A loop histidine, flanked by an arginine and a tyrosine, is the most distinctive residue of this site on a DUF2493 domain-containing protein from Paenibacillus. The binder is an 88-residue helical miniprotein. All structures and binding effects here are computed, not measured, and may be mistaken.

Target sequence: MTTIAIFGSRHYPKLNLVVEYVKSLSDDTIVISRGTRGVDHVAHVTAHFRGLLSRQFPAKYNENGNSAIYLSNVQVVSEAEMLVAFWDGKSTGTLQTIEVGYQHEKPVTIYGPDGEILENPLLT

Starting binder: SKEREEAKKRENKLFAEQAEKMIKEQNLTEEEIKSLKKIATLLADGKEDEADAEYRKFAEKFFATYIKFEIDFVKYLKENGLEPPDDQ

A model of the two together, with the target as the first chain:
């Protein structure tokens, strides 16, 4: 079983690419996400449609207050063997999760707004 | 924050507008229409958790319609200049 974190920008313009990506995953894949609307939820529902295991680690604002988003990101990144981001090129929340991924030394694949694979945006 | 609350209320209004547009333009089933209208009403009433639960049921039950709605809704938000923070 391979655990892949899938996340992205709330307004990612090509959600069909998220669907196609998840449909292409091997049957032994576990999808994890923060559970937010947009990329994360599209990935979760597509995984469900495919019969893959999918787990969500939403931010817990009641328990963690202002740290809720960061702790959700850390939980998702820590559970994942690799990260796949669908980033509109500007959303800061998606970039923060990518940063946590690199800090945890996880492999990160980043799809840009046109579906092109991007280099590490934190090196430029 | 006040800005996030205002943006969320505007987003919820645009959700209802997109739902009405899809109902008029697509050949949806009565169940799909009822579900979309229920979600839009819950959002307008500020019942975010209930709306989220209904939307997740809708997505699982009507997968193809859900995907098209999300794609069209993202496009509609961009056309109306709404760029919410990635805070979820």
């Amino acid at each position: 079983m391979t655990t892949i974190a899938i996340f992205g920008s709330r307004h990612y313009p090509k959600l069909n690419l998220v669907v196609e990506y998840v449909k292409s995953l091997s049957d032994d894949t576990i999808v994890i996400s923060r559970g937010t609307r947009g990329v994360d939820h599209v990935a979760h529902v597509t995984a469900h449609f495919r019969g893959l295991l999918s787990r969500q680690f939403p931010a817990k604002y009641n328990e963690n207050g202002n740290s809720a988003i960061y702790l959700s990101n850390v939980q998702v990144v820590s559970e994942a063997e690799m990260l796949v981001a669908f980033w509109d090129g500007k959303s800061t929340g998606t970039l923060q999760t990518i940063e946590v991924g690199y800090q945890h030394e996880k492999p990160v694949t980043i799809y840009g707004p046109d579906g092109e694979i991007l280099e590490n945006p934190l090196l430029t | 924050s006040k800005e996030r609350e205002e943006a969320k209320k505007r987003e919820n209004k645009l959700f209802a507008e997109q739902a009405e547009k899809m109902i008029k333009e697509q050949n949806l089933t009565e169940e799909e229409i009822k579900s979309l209208k229920k979600i839009a009403t819950l959002l307008a009433d500020g019942k975010e958790d209930e709306a989220d639960a209904e939307y997740r049921k809708f997505a699982e039950k009507f997968f193809a319609t859900y995907i098209k709605f999300e794609i069209d809704f993202v496009k509609y938000l961009k056309e109306n200049g709404l760029e919410p923070p990635d805070d979820q």

That histidine is the target's His11, and the binder's fourth helix and tail start out around it. The third and fourth helices also cover a target helix carrying His41, Val42, Val45, His48 and Phe49. Each swap is made in the binder and compared with the working design, the best one so far.

## Trial 1: Met22Phe

Met22Phe is predicted to impair binding. Neither side chain keeps steady contact with the target from this spot in the first helix, so the contacts don't explain the loss.

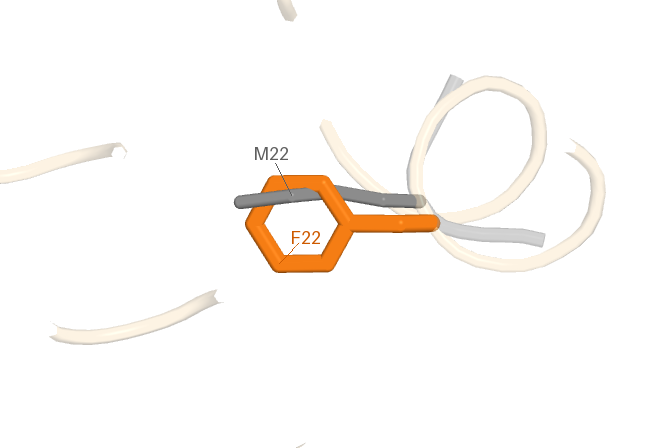
Met22Phe, with no target residue near enough to draw; close-ups show the old side chain in gray, the new in orange and target residues in blue. Dashes in these pictures mark polar contacts in a single prediction; the text goes by what most predictions agree on, which may be fewer bonds.

## Trial 2: Glu60Met

Glu60Met is predicted to improve binding and joins the working design. Glu60, in the third helix, rests against the target's His48. Methionine keeps that contact and also reaches Val45, although binder Tyr66 stops packing against His41. A flexible, nonpolar chain probably suits the valine better than a carboxylate does.

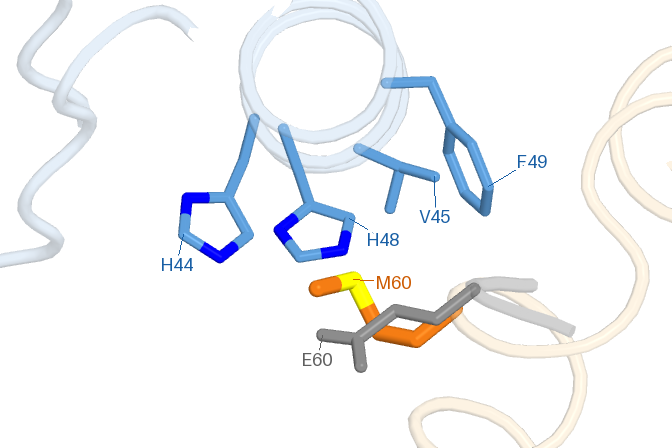
Glu60Met beside target His44, Val45, His48 and Phe49.

## Trial 3: Met60Ala

Met60Ala is predicted to be very harmful. Alanine reaches neither Val45 nor His48 on the target, and a new backbone hydrogen bond from binder Asp86 to target Thr92 doesn't compensate. The position seems to need length as well as nonpolar character, so methionine stays.

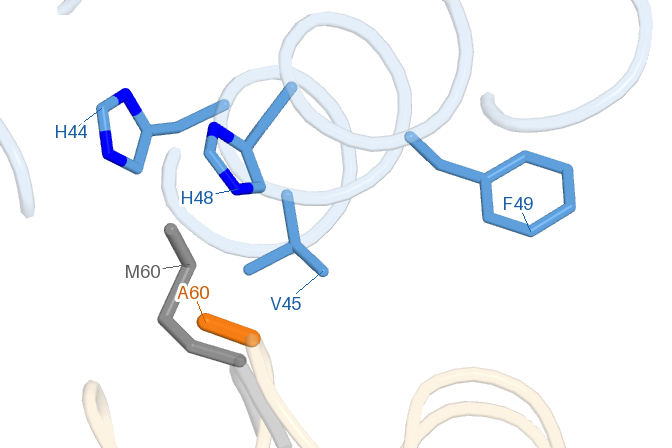
Met60Ala near target His44, Val45, His48 and Phe49.

## Trial 4: Ile71Tyr

With Ile71Tyr, binding is predicted to be severely impaired. Ile71, in the fourth helix, lies against the target's Asn16. The variant cannot be placed reliably on the target, so crowding by the larger ring is only a guess.

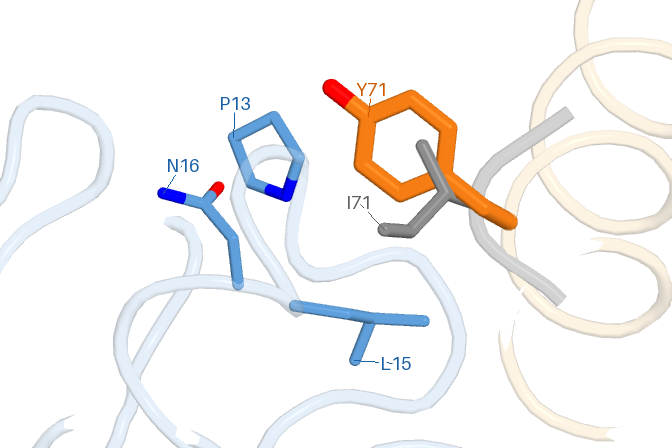
Ile71Tyr with target Pro13, Leu15 and Asn16.

## Trial 5: Ala59Trp

Ala59Trp is predicted to impair binding greatly. Ala59, in the third helix, touches the target's Val45, and tryptophan adds His48. Despite some gains elsewhere, binder Met60 loses Val45, and binder Arg56 loses its packing on His41 and its hydrogen bond to the Gly35 backbone. The bulky ring appears to displace its neighbors.

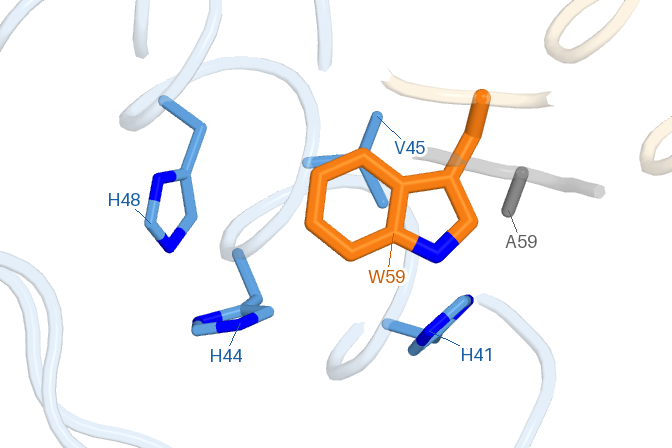
Ala59Trp facing target His41, His44, Val45 and His48.

## Trial 6: Ala59Lys

Ala59Lys is also predicted to be very harmful. The model finds no trustworthy arrangement for the complex, so lysine's contacts are unknown. Together with the tryptophan result, this suggests that there is room for only a small side chain against the target's Val45.

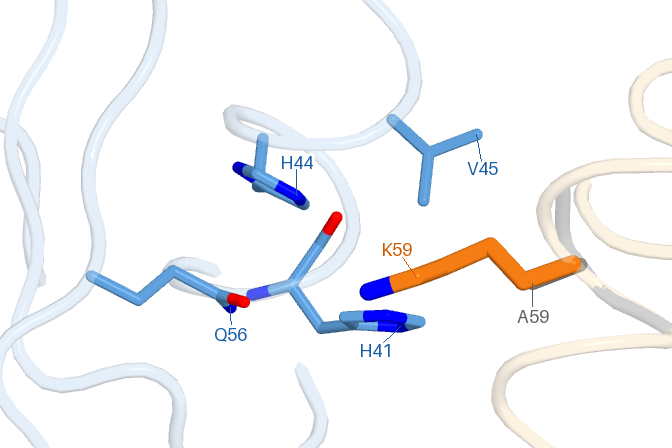
Ala59Lys overlaid on the earlier design's pose, with target His41, His44, Val45 and Gln56.

## Trial 7: Gln88Asp

Gln88Asp is predicted to be harmless, but no real help. The binder's last residue leans on the target's Arg10 either way. Aspartate adds hydrogen bonds to Ser91, Thr94 and the backbone of Arg10, Gly93 and Thr94. Such bonds at a chain end may merely replace bonds to water, and Gln88 is retained.

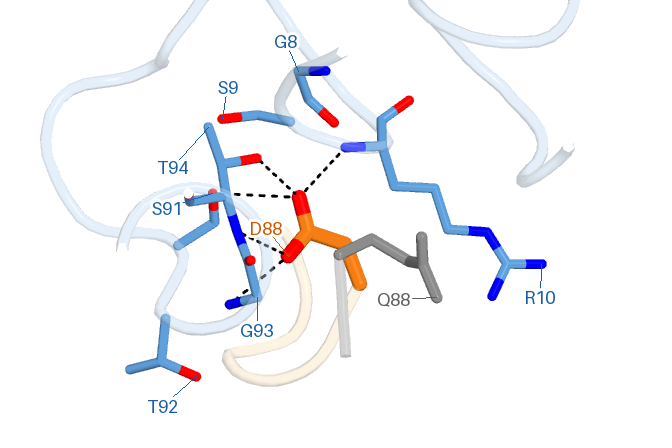
Gln88Asp among target Arg10, Ser91, Thr92, Gly93 and Thr94.

## Trial 8: Glu70Pro

For Glu70Pro, the prediction is a large loss of binding. Glu70 only grazes the target's Leu15, Gly38 and Val42, and the variant has no dependable placement. Proline lacks the backbone NH that a helix uses for hydrogen bonding, so it may distort the fourth helix.

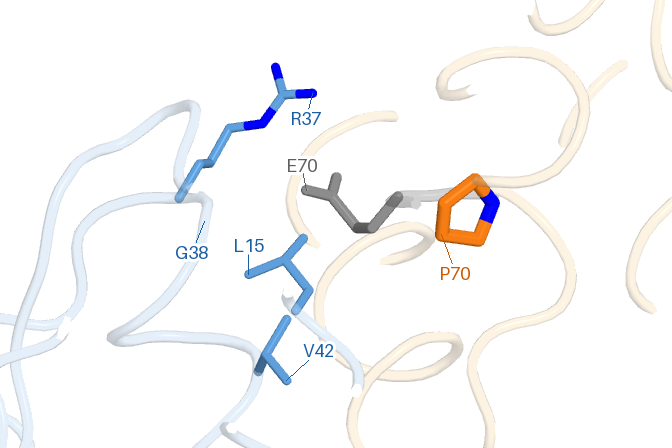
Glu70Pro superimposed on the earlier design's pose, near target Leu15, Arg37, Gly38 and Val42.

## Trial 9: Glu70Gln

Glu70Gln is predicted to impair binding badly too. Glutamine is comfortable in helices and settles against the target's Leu15, so the contacts offer no explanation. Both replacements remove a negative charge near the target's Arg37, which may matter even without a steady salt bridge.

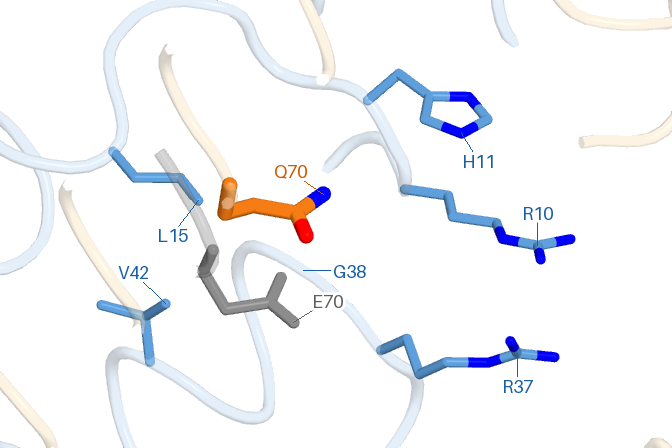
Glu70Gln with target Arg10, His11, Leu15, Arg37, Gly38 and Val42.

## Trial 10: Leu82Phe

Leu82Phe is predicted to be helpful and is carried forward. In the tail loop, both residues only brush the target's His11. The new contacts are elsewhere: binder Glu11 hydrogen-bonds to His11, and binder Tyr66 to the Val42 backbone. The ring may help indirectly, by adjusting how the binder sits.

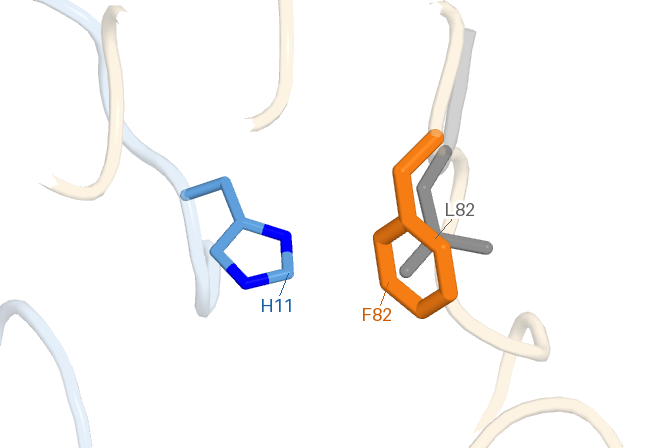
Leu82Phe next to target His11.

## Trial 11: Leu77Asn

Leu77Asn is predicted to leave binding about the same. Leu77, in the fourth helix, packs against the target's His11, and asparagine does so while adding a hydrogen bond. However, binder Glu11 loses its own bond to His11, and binder Ile71 leaves Asn16. Gains and losses may cancel, and leucine stays.

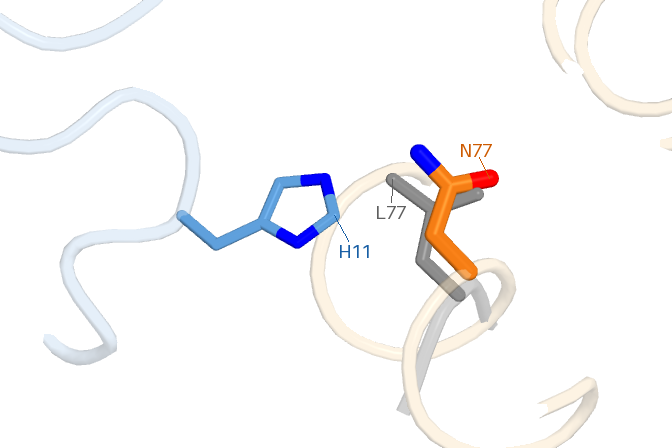
Leu77Asn alongside target His11.

## Trial 12: Tyr66Leu

Tyr66Leu is predicted to do great harm. From the fourth helix, Tyr66 lies across the target's Val42 and Val45 and hydrogen-bonds to His41 and the Val42 backbone. Leucine keeps only the Val45 contact, and binder Arg56, Met60 and Ile71 lose contacts too. It likely lacks both the ring's breadth and the hydroxyl's polarity.

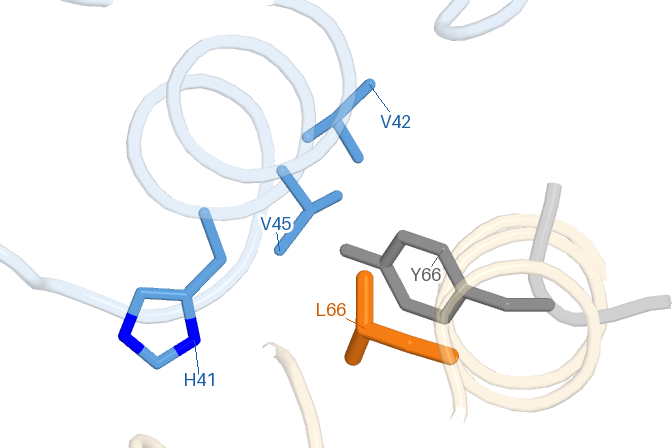
Tyr66Leu against target His41, Val42 and Val45.

## Trial 13: Val74Glu

Val74Glu is predicted to improve binding and enters the working design. Valine, in the fourth helix, simply packs against the target's His11. Glutamate also hydrogen-bonds to it, as binder Glu11 and Leu77 let go. In the tail, Asp86 and Gln88 gain backbone bonds to the target's Thr92 and Arg10. A carboxylate is a natural partner for a histidine NH, which plausibly explains the gain.

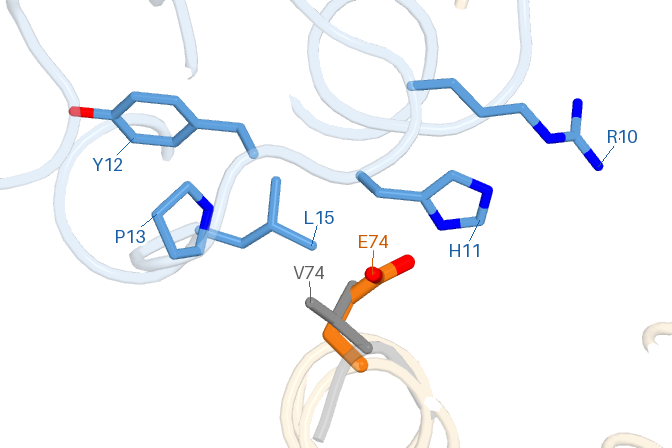
Val74Glu by target Arg10, His11, Tyr12, Pro13 and Leu15.

## Trial 14: Tyr66Met

A large drop in binding is predicted for Tyr66Met. Like leucine, methionine holds only the target's Val45, giving up His41 and Val42. Binder Ala59 also loses Val45, and Phe63 loses Thr46. Nonpolar bulk alone seems insufficient, though neither swap separates the value of the ring from that of the hydroxyl.

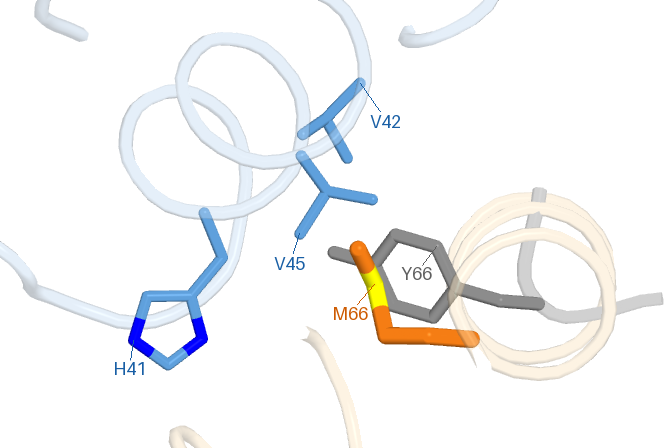
Tyr66Met over target His41, Val42 and Val45.

## Trial 15: Phe82Ile

Phe82Ile is predicted to impair binding sharply. In the current working design, Phe82 packs against the target's His11, whereas isoleucine makes no lasting contact. Binder Tyr66 and Gln88 also lose their bonds to the Val42 and Arg10 backbones. A flat ring probably meets the histidine better than either leucine or isoleucine.

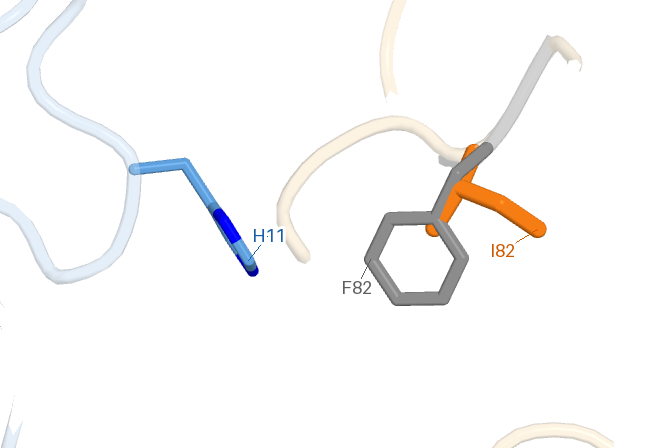
Phe82Ile near target His11.

## Trial 16: Phe63His

Phe63His is predicted to be roughly neutral, and is not adopted. Phe63, in the fourth helix, covers the target's Val45, Thr46 and Phe49, while histidine keeps only Phe49. Binder Ala59 and Met60 lose Val45, but Met60 picks up Phe49 and Glu11 regains His11. These shifts may offset the smaller ring's losses.

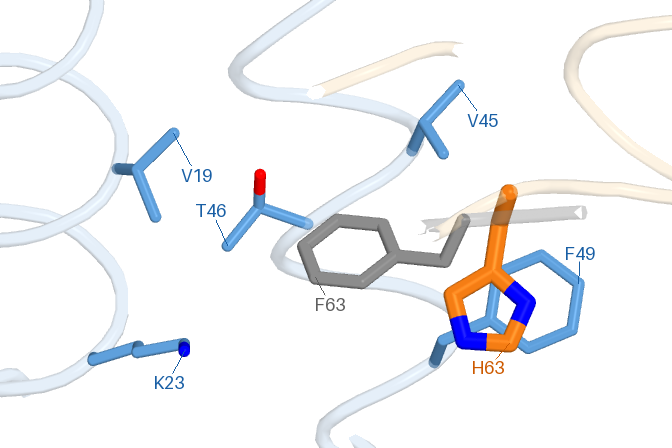
Phe63His with target Val19, Lys23, Val45, Thr46 and Phe49.

## Trial 17: Glu74Ile

Glu74Ile is predicted to be harmful. Isoleucine packs against the target's His11 and Leu15 but cannot hydrogen-bond to the histidine. Binder Glu11 takes up that bond and Glu70 pairs with Arg37, while Tyr66 and Asp86 lose contacts. As with valine, packing alone seems to be worth less than glutamate's hydrogen bond.

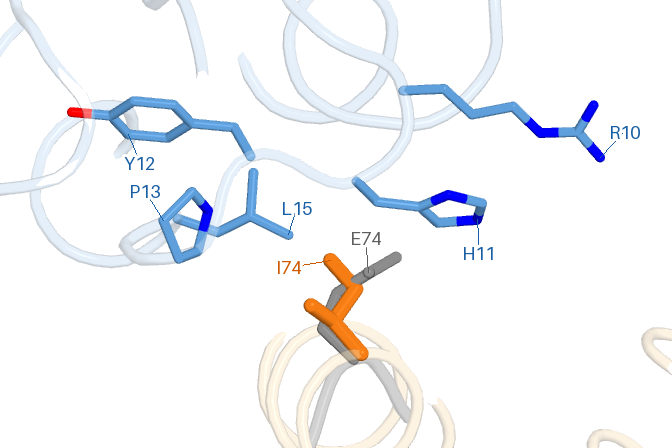
Glu74Ile beside target Arg10, His11, Tyr12, Pro13 and Leu15.

## The resulting design

The best design overall carries Glu60Met/Val74Glu/Leu82Phe. It is predicted to bind far better than the starting binder, and its interface is modelled with confidence.

Final binder: SKEREEAKKRENKLFAEQAEKMIKEQNLTEEEIKSLKKIATLLADGKEDEADAEYRKFAMKFFATYIKFEIDFEKYLKENGFEPPDDQ

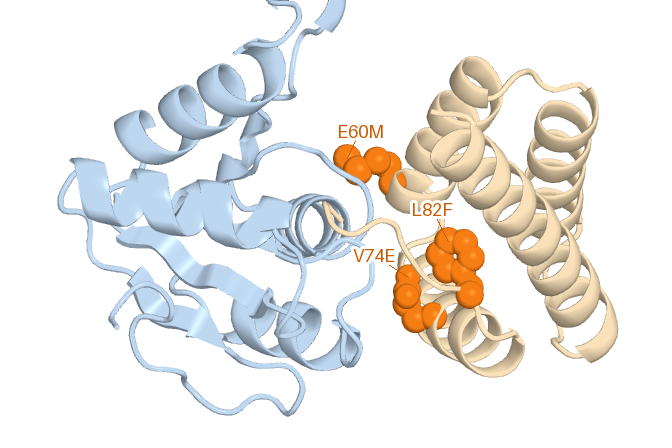
The final complex, with the target in pale blue, the binder in pale orange and the changed side chains as orange spheres.

## What this target wants

Along the target helix from His41 to Phe49, the predictions favor tyrosine at binder position 66, small alanine at 59 and a long nonpolar side chain at 60, all meeting Val45. Position 63 accepts either phenylalanine or histidine against Phe49. Around the target's His11, they favor a hydrogen-bonding glutamate at 74 and an aromatic ring at 82, while 77 tolerates leucine or asparagine.

The predictions also favor keeping Glu70, Ile71 and, for unclear reasons, Met22. Binder Glu11, Tyr55 and Arg56 engage the target's Arg10, Arg37 and His41 respectively, but their importance is untested.

They argue against large residues at 59, alanine at 60, aliphatic replacements at 66, 74 or 82, proline or glutamine at 70, and tyrosine at 71. Extra contacts alone are a poor guide: the tail's added hydrogen bonds at 88 bring no predicted gain, and tryptophan at 59 touches more of the target while its neighbors lose their hold.